User: The target is a post-transcriptional regulator from Pullulanibacillus; the sequence may be only one domain of it.
Target sequence: MHTMDKPIVHGEWDKRLQDLKPFIESKLQEFRLLGLTHIKEKELWAFIKEKMEKEGKKQKKQEWHLYEVVGHIMSVSVNDYMNKIRLEMFQGEDLLTMTQELL
Starting binder, a nanobody (VHH) numbered sequentially along the chain shown: QVKLQQSGGGLVQPGGSLRLSCAASESDVTRLISGWYRQAPGNQRELVATIDMLGTTDYADSVKGRFTISRDNAKNTVYLQMNNLEPGDTAVYYCNLYAILEDGILRAYWGQGTQVTVSS

A model of the two together, with the target as the first chain:
């Protein structure tokens, strides 16, 4: 259990992915139940990491307890995901969405 | 691939109403957010209204209270009801859809555009 008590260096959450995976999978099932039936685990986890990266930067946080990361995984919502996309739409210039608008 | 087919534009007098439709060709996708944009000659394309999969809507200030976005999930169609139209609403209107397909990739799709002209 010493590994479970060890803090996670900011940005290095993937080093503990095996410990986090059950929580990520649970959140994925929640998202799919709420209608995001095609979302993949990789996309969801990337979104959660993006939120933690911003939050840790705002707080100047260098290390994370495992329970803090689990807390972020469990608290993310479909609405949070929609808000990210809405912001990109109103800014009008997100490269991800622009590259899919070929036409 | 998803195709968006638009209908419902035309010529209308000031104060009139039009309803635009945007029908999606494919139902086996996760439809995240749909929107309506408009572009007048010489101007940049502007976002007019959005509706997300949770039913949350948002509007540009210039159309609030006059335009209503809605969706019929059974028909895979998004609508823009435009009331009390003004000459400044004259533009080509485009619908779009942000969706995730079976490969898990988020993509944006665009309709072909429809002209709305508000003129006496």
């Amino acid at each position: 259990m010493h590994t479970m008590d060890k803090p996670i260096v900011h940005g290095e959450w993937d080093k503990r992915l095996q410990d986090l995976k059950p929580f990520i999978e649970s959140k994925l099932q929640e998202f799919r139940l709420l209608g995001l039936t095609h979302i993949k685990e990789k996309e969801l986890w990337a979104f959660i990491k993006e939120k933690m990266e911003k939050e840790g930067k705002k707080q100047k946080k260098q290390e994370w307890h495992l329970y803090e990361v689990v807390g972020h995984i469990m608290s993310v919502s479909v609405n949070d995901y929609m808000n990210k996309i809405r912001l990109e739409m109103f800014q009008g210039e997100d490269l991800l969405t622009m590259t899919q608008e070929l036409l | 691939q998803v195709k968006l087919q638009q209908s419902g534009g035309g010529l209308v007098q000031p104060g009139g109403s039009l309803r635009l439709s945007c029908a999606a060709s494919e139902s086996d996708v996760t439809r995240l957010i749909s929107g309506w944009y408009r572009q007048a000659p010489g101007n940049q394309r502007e976002l007019v209204a959005t509706i997300d999969m949770l039913g949350t809507t948002d509007y540009a200030d210039s159309v609030k209270g006059r335009f209503t976005i809605s969706r019929d999930n059974a028909k895979n169609t998004v609508y823009l009801q435009m009331n009390n139209l003004e000459p400044g609403d004259t533009a080509v209107y485009y619908c779009n859809l942000y969706a995730i397909l079976e490969d898990g990739i988020l993509r944006a799709y665009w309709g072909q555009g429809t002209q709305v002209t508000v003129s006496s």
Every structure and every binding effect discussed here is computed from models, not measured. Give a verdict on p.Met53Leu, in the binder's CDR2: tighter, looser, or same binding?

Expert: Tighter, by prediction, so Leu53 joins the design and becomes part of the incumbent. The contacts don't show why: Met53 lies against the target's Gly35, Leu36 and Met82, and Leu53 touches the same three. Both side chains are hydrophobic and suit this greasy patch, but the gain itself stays unexplained.

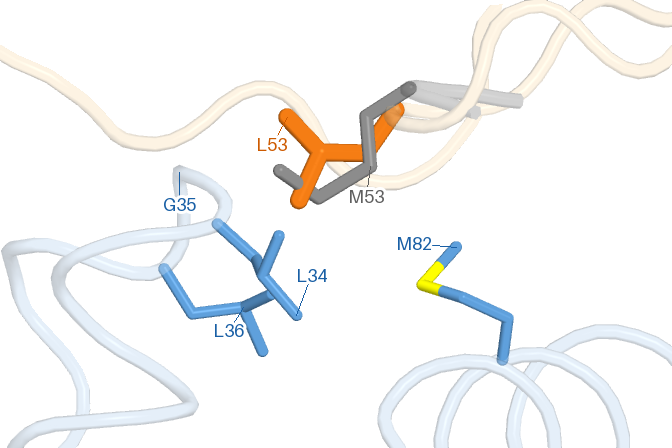
Close-up of p.Met53Leu, with the old side chain gray, the new one orange and the target's Leu34, Gly35, Leu36 and Met82 in blue. The close-ups each come from a single predicted structure, whose polar contacts are dashed; the text counts only contacts that most of the models share.

User: Compare the p.Asp52Glu + p.Ile100Met variant with the incumbent. One position is in CDR2, the other in CDR3. Which binds the target more tightly?

Expert: The variant does, according to the models, and both mutations are kept. Asp52 already forms a salt bridge with the target's Arg86 and touches Met82. Glu52 keeps both and also rests against Arg86. At position 100, Ile touches only His38 of the target, while Met reaches His38, Ile39 and Tyr81. The longer side chains probably help by covering more of the target, which outweighs two small losses: Leu32's contact with Tyr81 and Thr50's with Met89. The pair was tested together, so neither mutation can claim the gain.

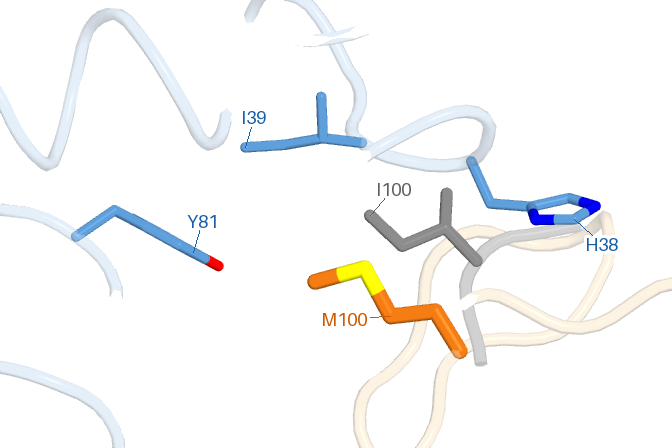
Close-up of p.Ile100Met beside the target's His38, Ile39 and Tyr81.

User: Could p.Val29Ile + p.Leu106Asn, in CDR1 and CDR3, cost the binder some of its grip on the target?

Expert: No, the grip is predicted to tighten, and both mutations carry forward. Residue 29 only grazes the target's His38, as Val or as Ile. Position 106 changes character: Leu106 sits against the target's Ile85, whereas Asn106 gives that up for a hydrogen bond to Glu88. The binder's Tyr98 gains a hydrogen bond to Glu88 as well. A polar side chain plausibly suits a spot beside a charged glutamate, though the variant doesn't separate Asn106 from Ile29.

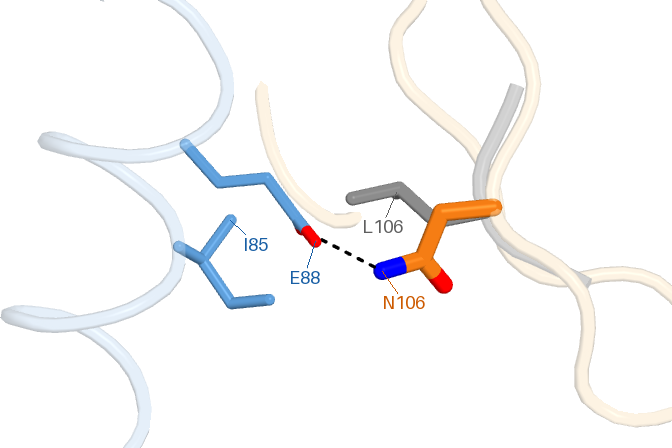
Close-up of p.Leu106Asn beside the target's Ile85 and Glu88.

User: For my report I need a short answer: what is the expected effect of p.Tyr98Gly + p.Gly104Asn, both in CDR3, on binding?

Expert: Expected to diminish binding severely; the incumbent stays. There, Tyr98 lies against the target's Ile85, Glu88 and Met89 and hydrogen-bonds to Glu88, while Gly104 merely grazes His38 and Lys40. The models can't place this variant reliably, so it has no new contacts to read. Glycine has no side chain to replace the tyrosine ring, a likely part of the problem, but Asn104 may contribute too.

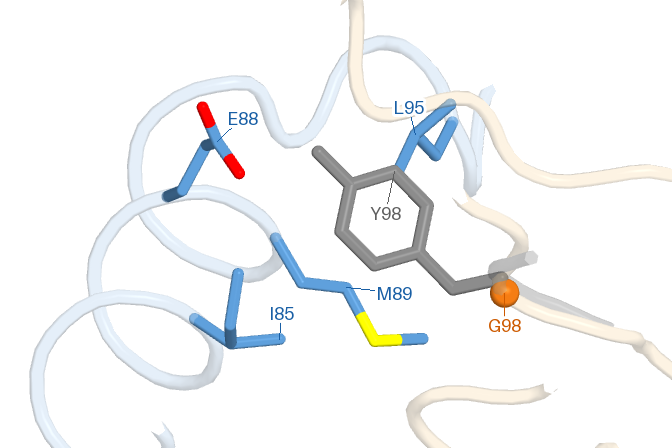
Close-up of p.Tyr98Gly, the variant laid onto the incumbent's pose, with the target's Ile85, Glu88, Met89 and Leu95.

User: Verdict on p.Glu52Tyr + p.Leu54His, both in CDR2?

Expert: Detrimental, and by a wide margin in the predictions, so neither is adopted. In the incumbent, Glu52 pairs with the target's Arg86, and Leu54 sits on Val78 and Asn79. In the variant the binder takes up a different pose: Tyr52 touches Leu34 and Val78 and hydrogen-bonds to Asn79, while His54 meets Leu33 and Leu34. Tyrosine carries no negative charge to offer Arg86, which may be one reason, but the two mutations can't be told apart.

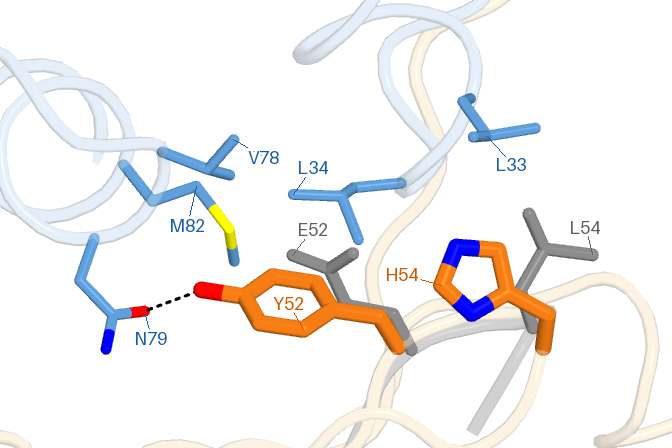
Close-up of p.Glu52Tyr + p.Leu54His, the old binder laid onto the new pose, with the target's Leu33, Leu34, Val78, Asn79 and Met82.

User: Give a verdict on p.Asp28Asn + p.Thr30Val, both in CDR1: tighter, looser, or same binding?

Expert: About the same, as modelled, and the incumbent is retained. Asn28 keeps both of Asp28's hydrogen bonds to the target's His38, one from the backbone and one from the side chain. Thr30 touches Leu36 and hydrogen-bonds to Thr37 and His38. Val30 loses all those hydrogen bonds but stays on Leu36 and adds contact with His38. Valine is close to threonine in size, so its hydrophobic contact may make up for the lost polar ones.

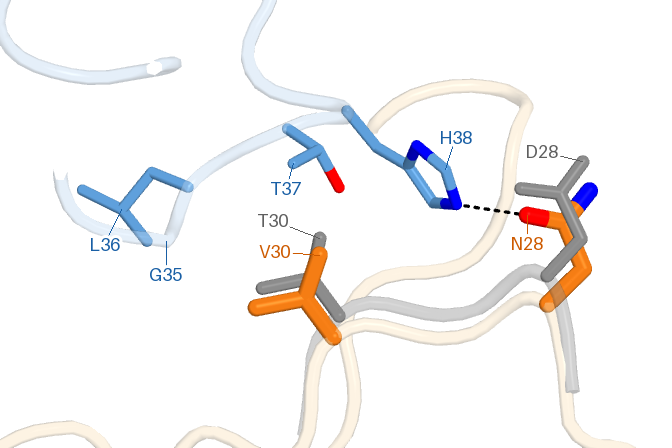
Close-up of p.Asp28Asn + p.Thr30Val beside the target's Gly35, Leu36, Thr37 and His38.

User: Compare the p.Leu53Thr + p.Met100Lys variant, changed in CDR2 and CDR3, with the incumbent. Which binds the target more tightly?

Expert: Neither; they look equivalent in the predictions, and the incumbent stands. Thr53 keeps Leu53's contacts with the target's Gly35 and Leu36 but loses Met82. Lys100 stays against His38 and Ile39, as Met100 does, and adds a salt bridge with Glu43 and a hydrogen bond to Tyr81. Lysine's positive charge suits Glu43, so a gain at 100 may be offsetting a loss at 53. The pair alone can't confirm that.

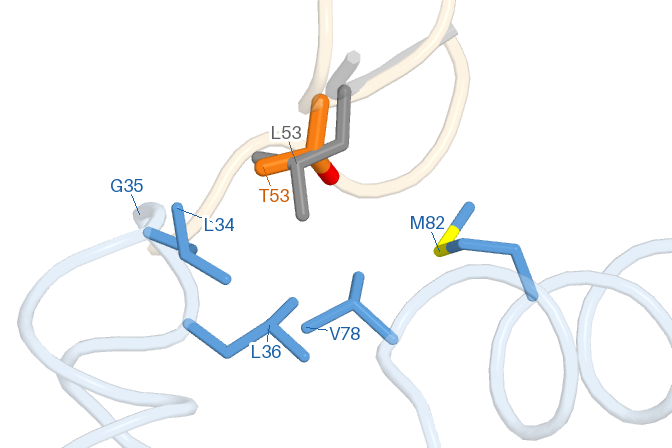
Close-up of p.Leu53Thr beside the target's Leu34, Gly35, Leu36, Val78 and Met82.

User: Could p.Glu52Leu, in CDR2, cost the binder some of its grip on the target?

Expert: Yes, the grip is predicted to loosen, and Glu52 stays. Leu52 still touches the target's Arg86 and also reaches Met82, but the salt bridge with Arg86 is gone. Two contacts elsewhere go too: Leu54 with Asn79, and Tyr98 with Met89. This is a single mutation, so the loss belongs to it, and the likeliest reason is that uncharged leucine can't pair with arginine.

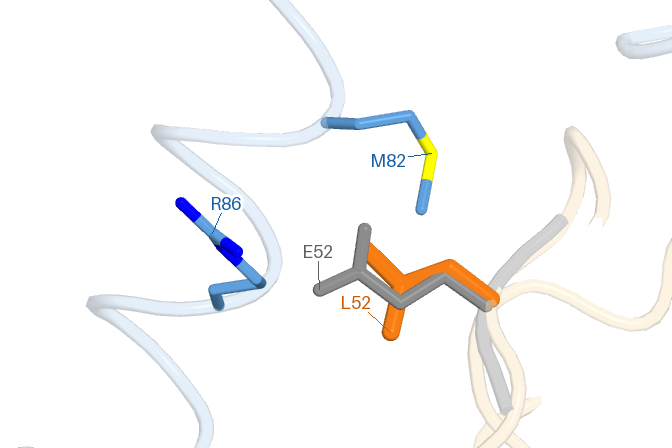
Close-up of p.Glu52Leu beside the target's Met82 and Arg86.

User: A short answer for the report, please: what is the expected effect of p.Thr30Pro + p.Leu101Tyr, in CDR1 and CDR3, on binding?

Expert: Expected to diminish binding, so the incumbent is unchanged. Pro30 touches the target's Leu36 and His38 but makes none of Thr30's hydrogen bonds to Thr37 and His38. The neighbouring Asp28 also loses its side-chain hydrogen bond to His38. Residue 101 just grazes His38 before and after. Val30 lost the same Thr30 bonds without a predicted penalty, so that loss alone is a poor explanation; the disturbed Asp28 may matter more, and Tyr101 can't be ruled out.

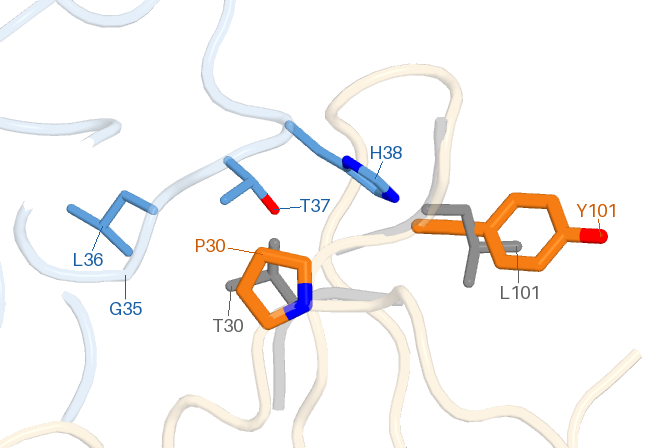
Close-up of p.Thr30Pro + p.Leu101Tyr beside the target's Gly35, Leu36, Thr37 and His38.

User: Verdict on p.Ile33Arg + p.Leu54Asn, in CDR1 and CDR2?

Expert: Detrimental, the models suggest, and neither mutation is taken up. Ile33 nestles against the target's Ile85, Arg86 and Met89. Arg33 keeps only Met89 of these, though it gains a salt bridge with Glu93. Asn54 has no lasting contact with the target, where Leu54 covers Val78 and Asn79. The pose shifts as well, and Asn106 trades its hydrogen bond to Glu88 for one to Tyr81. The new salt bridge evidently doesn't compensate, perhaps because so much hydrophobic contact is lost, but the blame can't be divided.

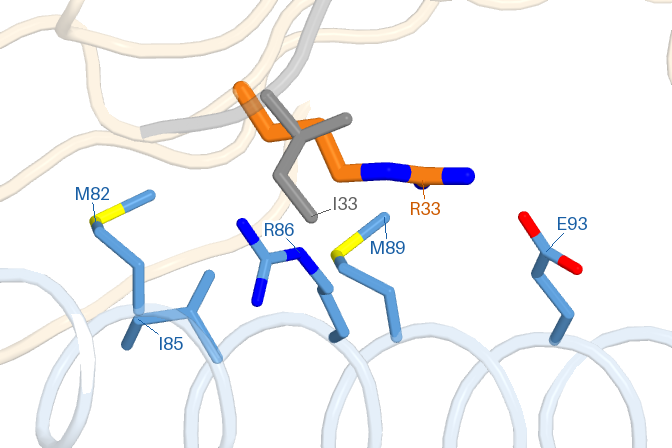
Close-up of p.Ile33Arg beside the target's Met82, Ile85, Arg86, Met89 and Glu93.

User: Give a verdict on p.Tyr98Phe + p.Asp103Ser, both in CDR3: tighter, looser, or same binding?

Expert: Much the same, by prediction, so the incumbent remains. Phe98 keeps Tyr98's contacts with the target's Ile85, Glu88 and Met89 and loses only the hydrogen bond to Glu88. Residue 103 grazes Lys40 either way. Phenylalanine is aromatic like tyrosine but lacks the hydroxyl, which suggests that the ring matters more here than the hydrogen bond.

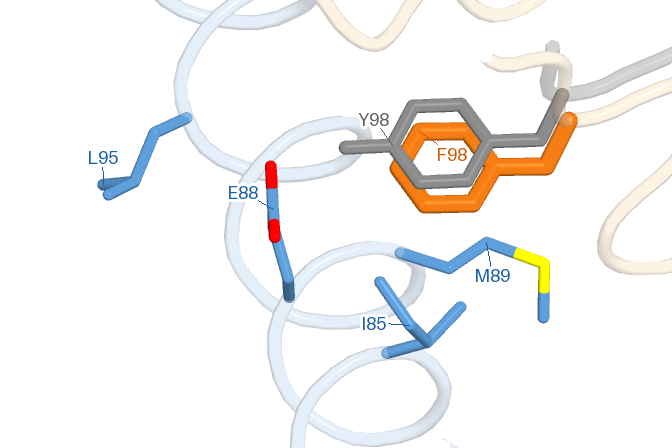
Close-up of p.Tyr98Phe beside the target's Ile85, Glu88, Met89 and Leu95.

User: Compare the p.Leu101Tyr + p.Gly104Leu variant, changed twice in CDR3, with the incumbent. Which binds the target more tightly?

Expert: The incumbent does, by a large predicted margin. In it, Leu101 grazes the target's His38, and Gly104 grazes His38 and Lys40. The variant gets no dependable placement, so its contacts can't be compared. Both replacements are bulkier than what they replace, and crowding is possible, but nothing in the contacts demonstrates it.

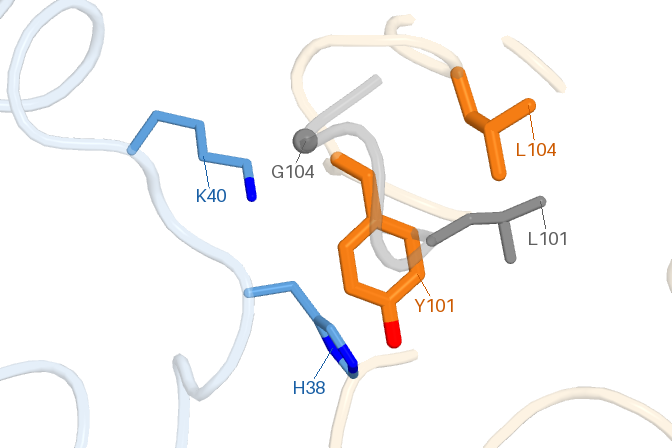
Close-up of p.Leu101Tyr + p.Gly104Leu, the variant laid onto the incumbent's pose, with the target's His38 and Lys40.

User: Could p.Leu32Tyr + p.Ala108Tyr, in CDR1 and CDR3, cost the binder some of its grip on the target?

Expert: Yes, the grip is predicted to loosen greatly, and both mutations are dropped. Leu32 sits against the target's Ile85; Tyr32 makes no steady contact. Ala108 touches nothing on the target, while Tyr108 lies on Met89 and its side chain hydrogen-bonds to that residue's backbone. These new contacts belong to a different pose. One possibility is that the much larger side chain at 108 is incompatible with the old one, though Tyr32 could equally be responsible.

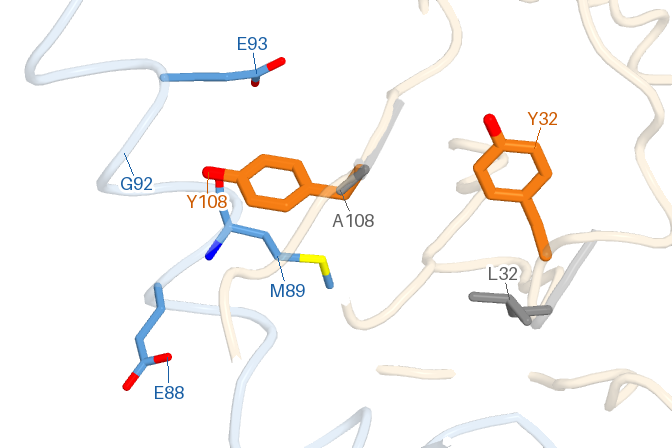
Close-up of p.Leu32Tyr + p.Ala108Tyr, the old binder laid onto the new pose, with the target's Glu88, Met89, Gly92 and Glu93.

User: In brief, for the report: what is the expected effect of p.Thr30Leu, in CDR1, on binding?

Expert: Expected to diminish binding; Thr30 stays. Like Val30, Leu30 touches the target's Leu36 and His38 and makes none of threonine's hydrogen bonds. Unlike with Val30, Asp28 loses its backbone hydrogen bond to His38, and Leu54 loses contact with Asn79. Leucine is larger than threonine or valine, so its bulk may be what disturbs the neighbours.

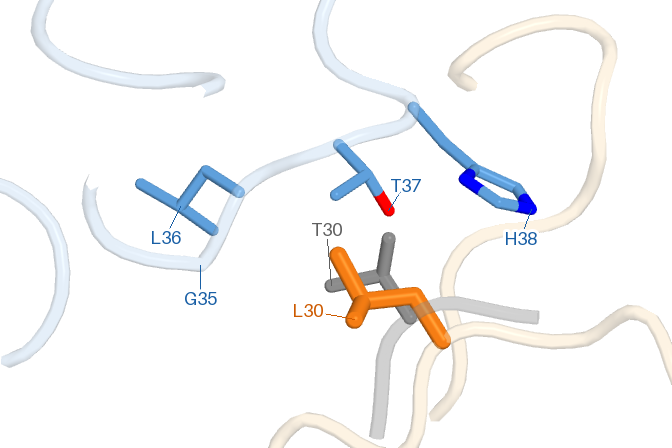
Close-up of p.Thr30Leu beside the target's Gly35, Leu36, Thr37 and His38.

User: Verdict on p.Leu53Ile + p.Tyr98Pro, in CDR2 and CDR3?

Expert: Detrimental, strongly so in the predictions, and the incumbent holds. It has Leu53 on the target's Gly35, Leu36 and Met82, and Tyr98 on Ile85, Glu88 and Met89. The variant can't be placed with confidence, so there are no contacts to compare. Proline lacks an aromatic ring, a plausible cause given that Phe98 was tolerated, but Ile53 isn't cleared.

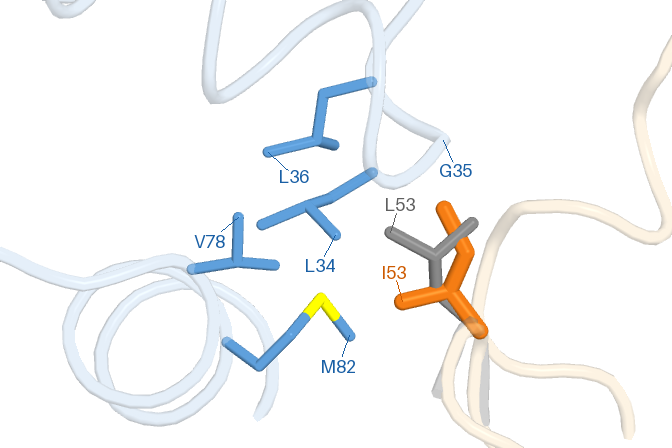
Close-up of p.Leu53Ile, the variant laid onto the incumbent's pose, with the target's Leu34, Gly35, Leu36, Val78 and Met82.

User: Give a verdict on p.Leu32Ile + p.Tyr98Met, in CDR1 and CDR3: tighter, looser, or same binding?

Expert: Looser, and by a large predicted margin, so neither is kept. Ile32 holds the target's Ile85 and adds Met82. Met98, however, touches only Met89, losing Ile85, Glu88 and the hydrogen bond to Glu88. Asn106 loses its own bond to Glu88 too. Methionine is hydrophobic but not aromatic, so the missing ring is the likelier culprit, with Ile32 not excluded.

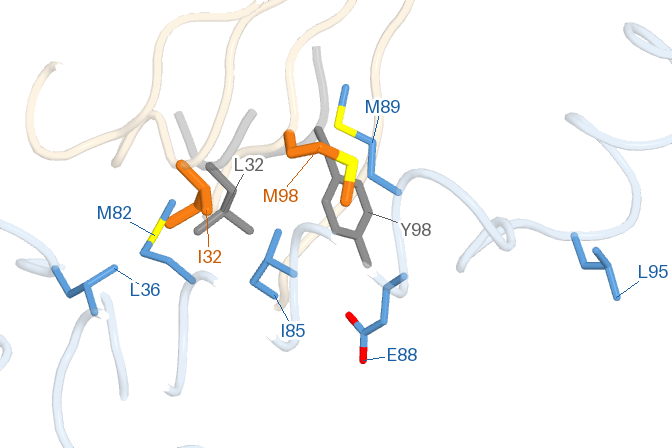
Close-up of p.Leu32Ile + p.Tyr98Met beside the target's Leu36, Met82, Ile85, Glu88, Met89 and Leu95.

User: Compare the p.Ile29Pro variant, changed in CDR1, with the incumbent. Which binds the target more tightly?

Expert: The incumbent does, as predicted. Residue 29 itself only skims the target's His38 in both, but its neighbours suffer: Asp28 loses its side-chain hydrogen bond to His38, and Thr30 loses its backbone bond to His38 and its side-chain bond to the backbone of Thr37. The harm from proline is probably indirect, through those lost bonds.

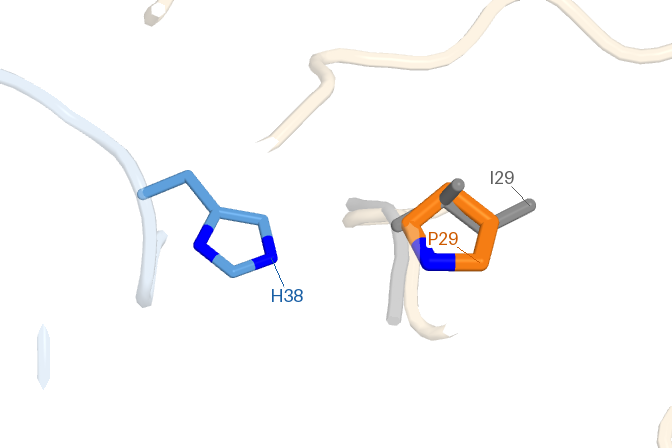
Close-up of p.Ile29Pro beside the target's His38.

User: Which design stands at the end, and how does it compare with the start?

Expert: The best is the incumbent carrying p.Val29Ile, p.Asp52Glu, p.Met53Leu, p.Ile100Met and p.Leu106Asn. It is predicted to bind far more tightly than the starting binder, with a confidently modelled interface.
Final binder: QVKLQQSGGGLVQPGGSLRLSCAASESDITRLISGWYRQAPGNQRELVATIELLGTTDYADSVKGRFTISRDNAKNTVYLQMNNLEPGDTAVYYCNLYAMLEDGINRAYWGQGTQVTVSS

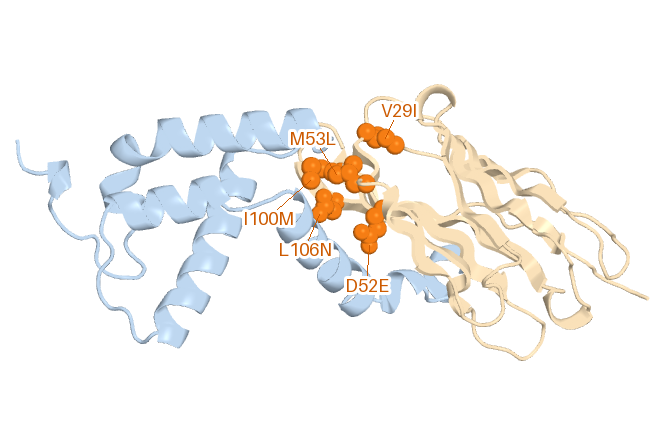
The whole final complex, target pale blue and binder pale orange, with the side chains that differ from the start as orange spheres.

User: So what does this target want from a binder?

Expert: The predictions favor a hydrophobic core with polar contacts around it. At 98, they favor an aromatic ring against the target's Ile85, Glu88 and Met89: Tyr and Phe hold up, while Gly, Pro and Met all appear in much weaker variants, each with a companion mutation. At 52, they favor a negative charge facing Arg86; Leu alone weakens binding, and Tyr fares badly alongside His54.

Around these, Leu53 suits the patch of Gly35, Leu36 and Met82, with Thr tolerated when Lys100 is present. Leu54 on Val78 and Asn79, Ile33 on Ile85, Arg86 and Met89, and Leu32 on Ile85 are best left hydrophobic, though their replacements were only tested in pairs. Position 100 accepts a long side chain, Met or Lys, over His38 and Ile39, and Asn106 offers a hydrogen bond to Glu88.

In CDR1, Asp28 and Thr30 bind the loop around His38. Asn28 and Val30 together are tolerated; Leu30 is not, and Pro30 does poorly alongside Tyr101. Pro29 is also best avoided, even though residue 29 hardly meets the target. Caution extends to Gly104, Leu101 and Ala108, where larger side chains appear only in weaker variants, always with another mutation that could share the blame.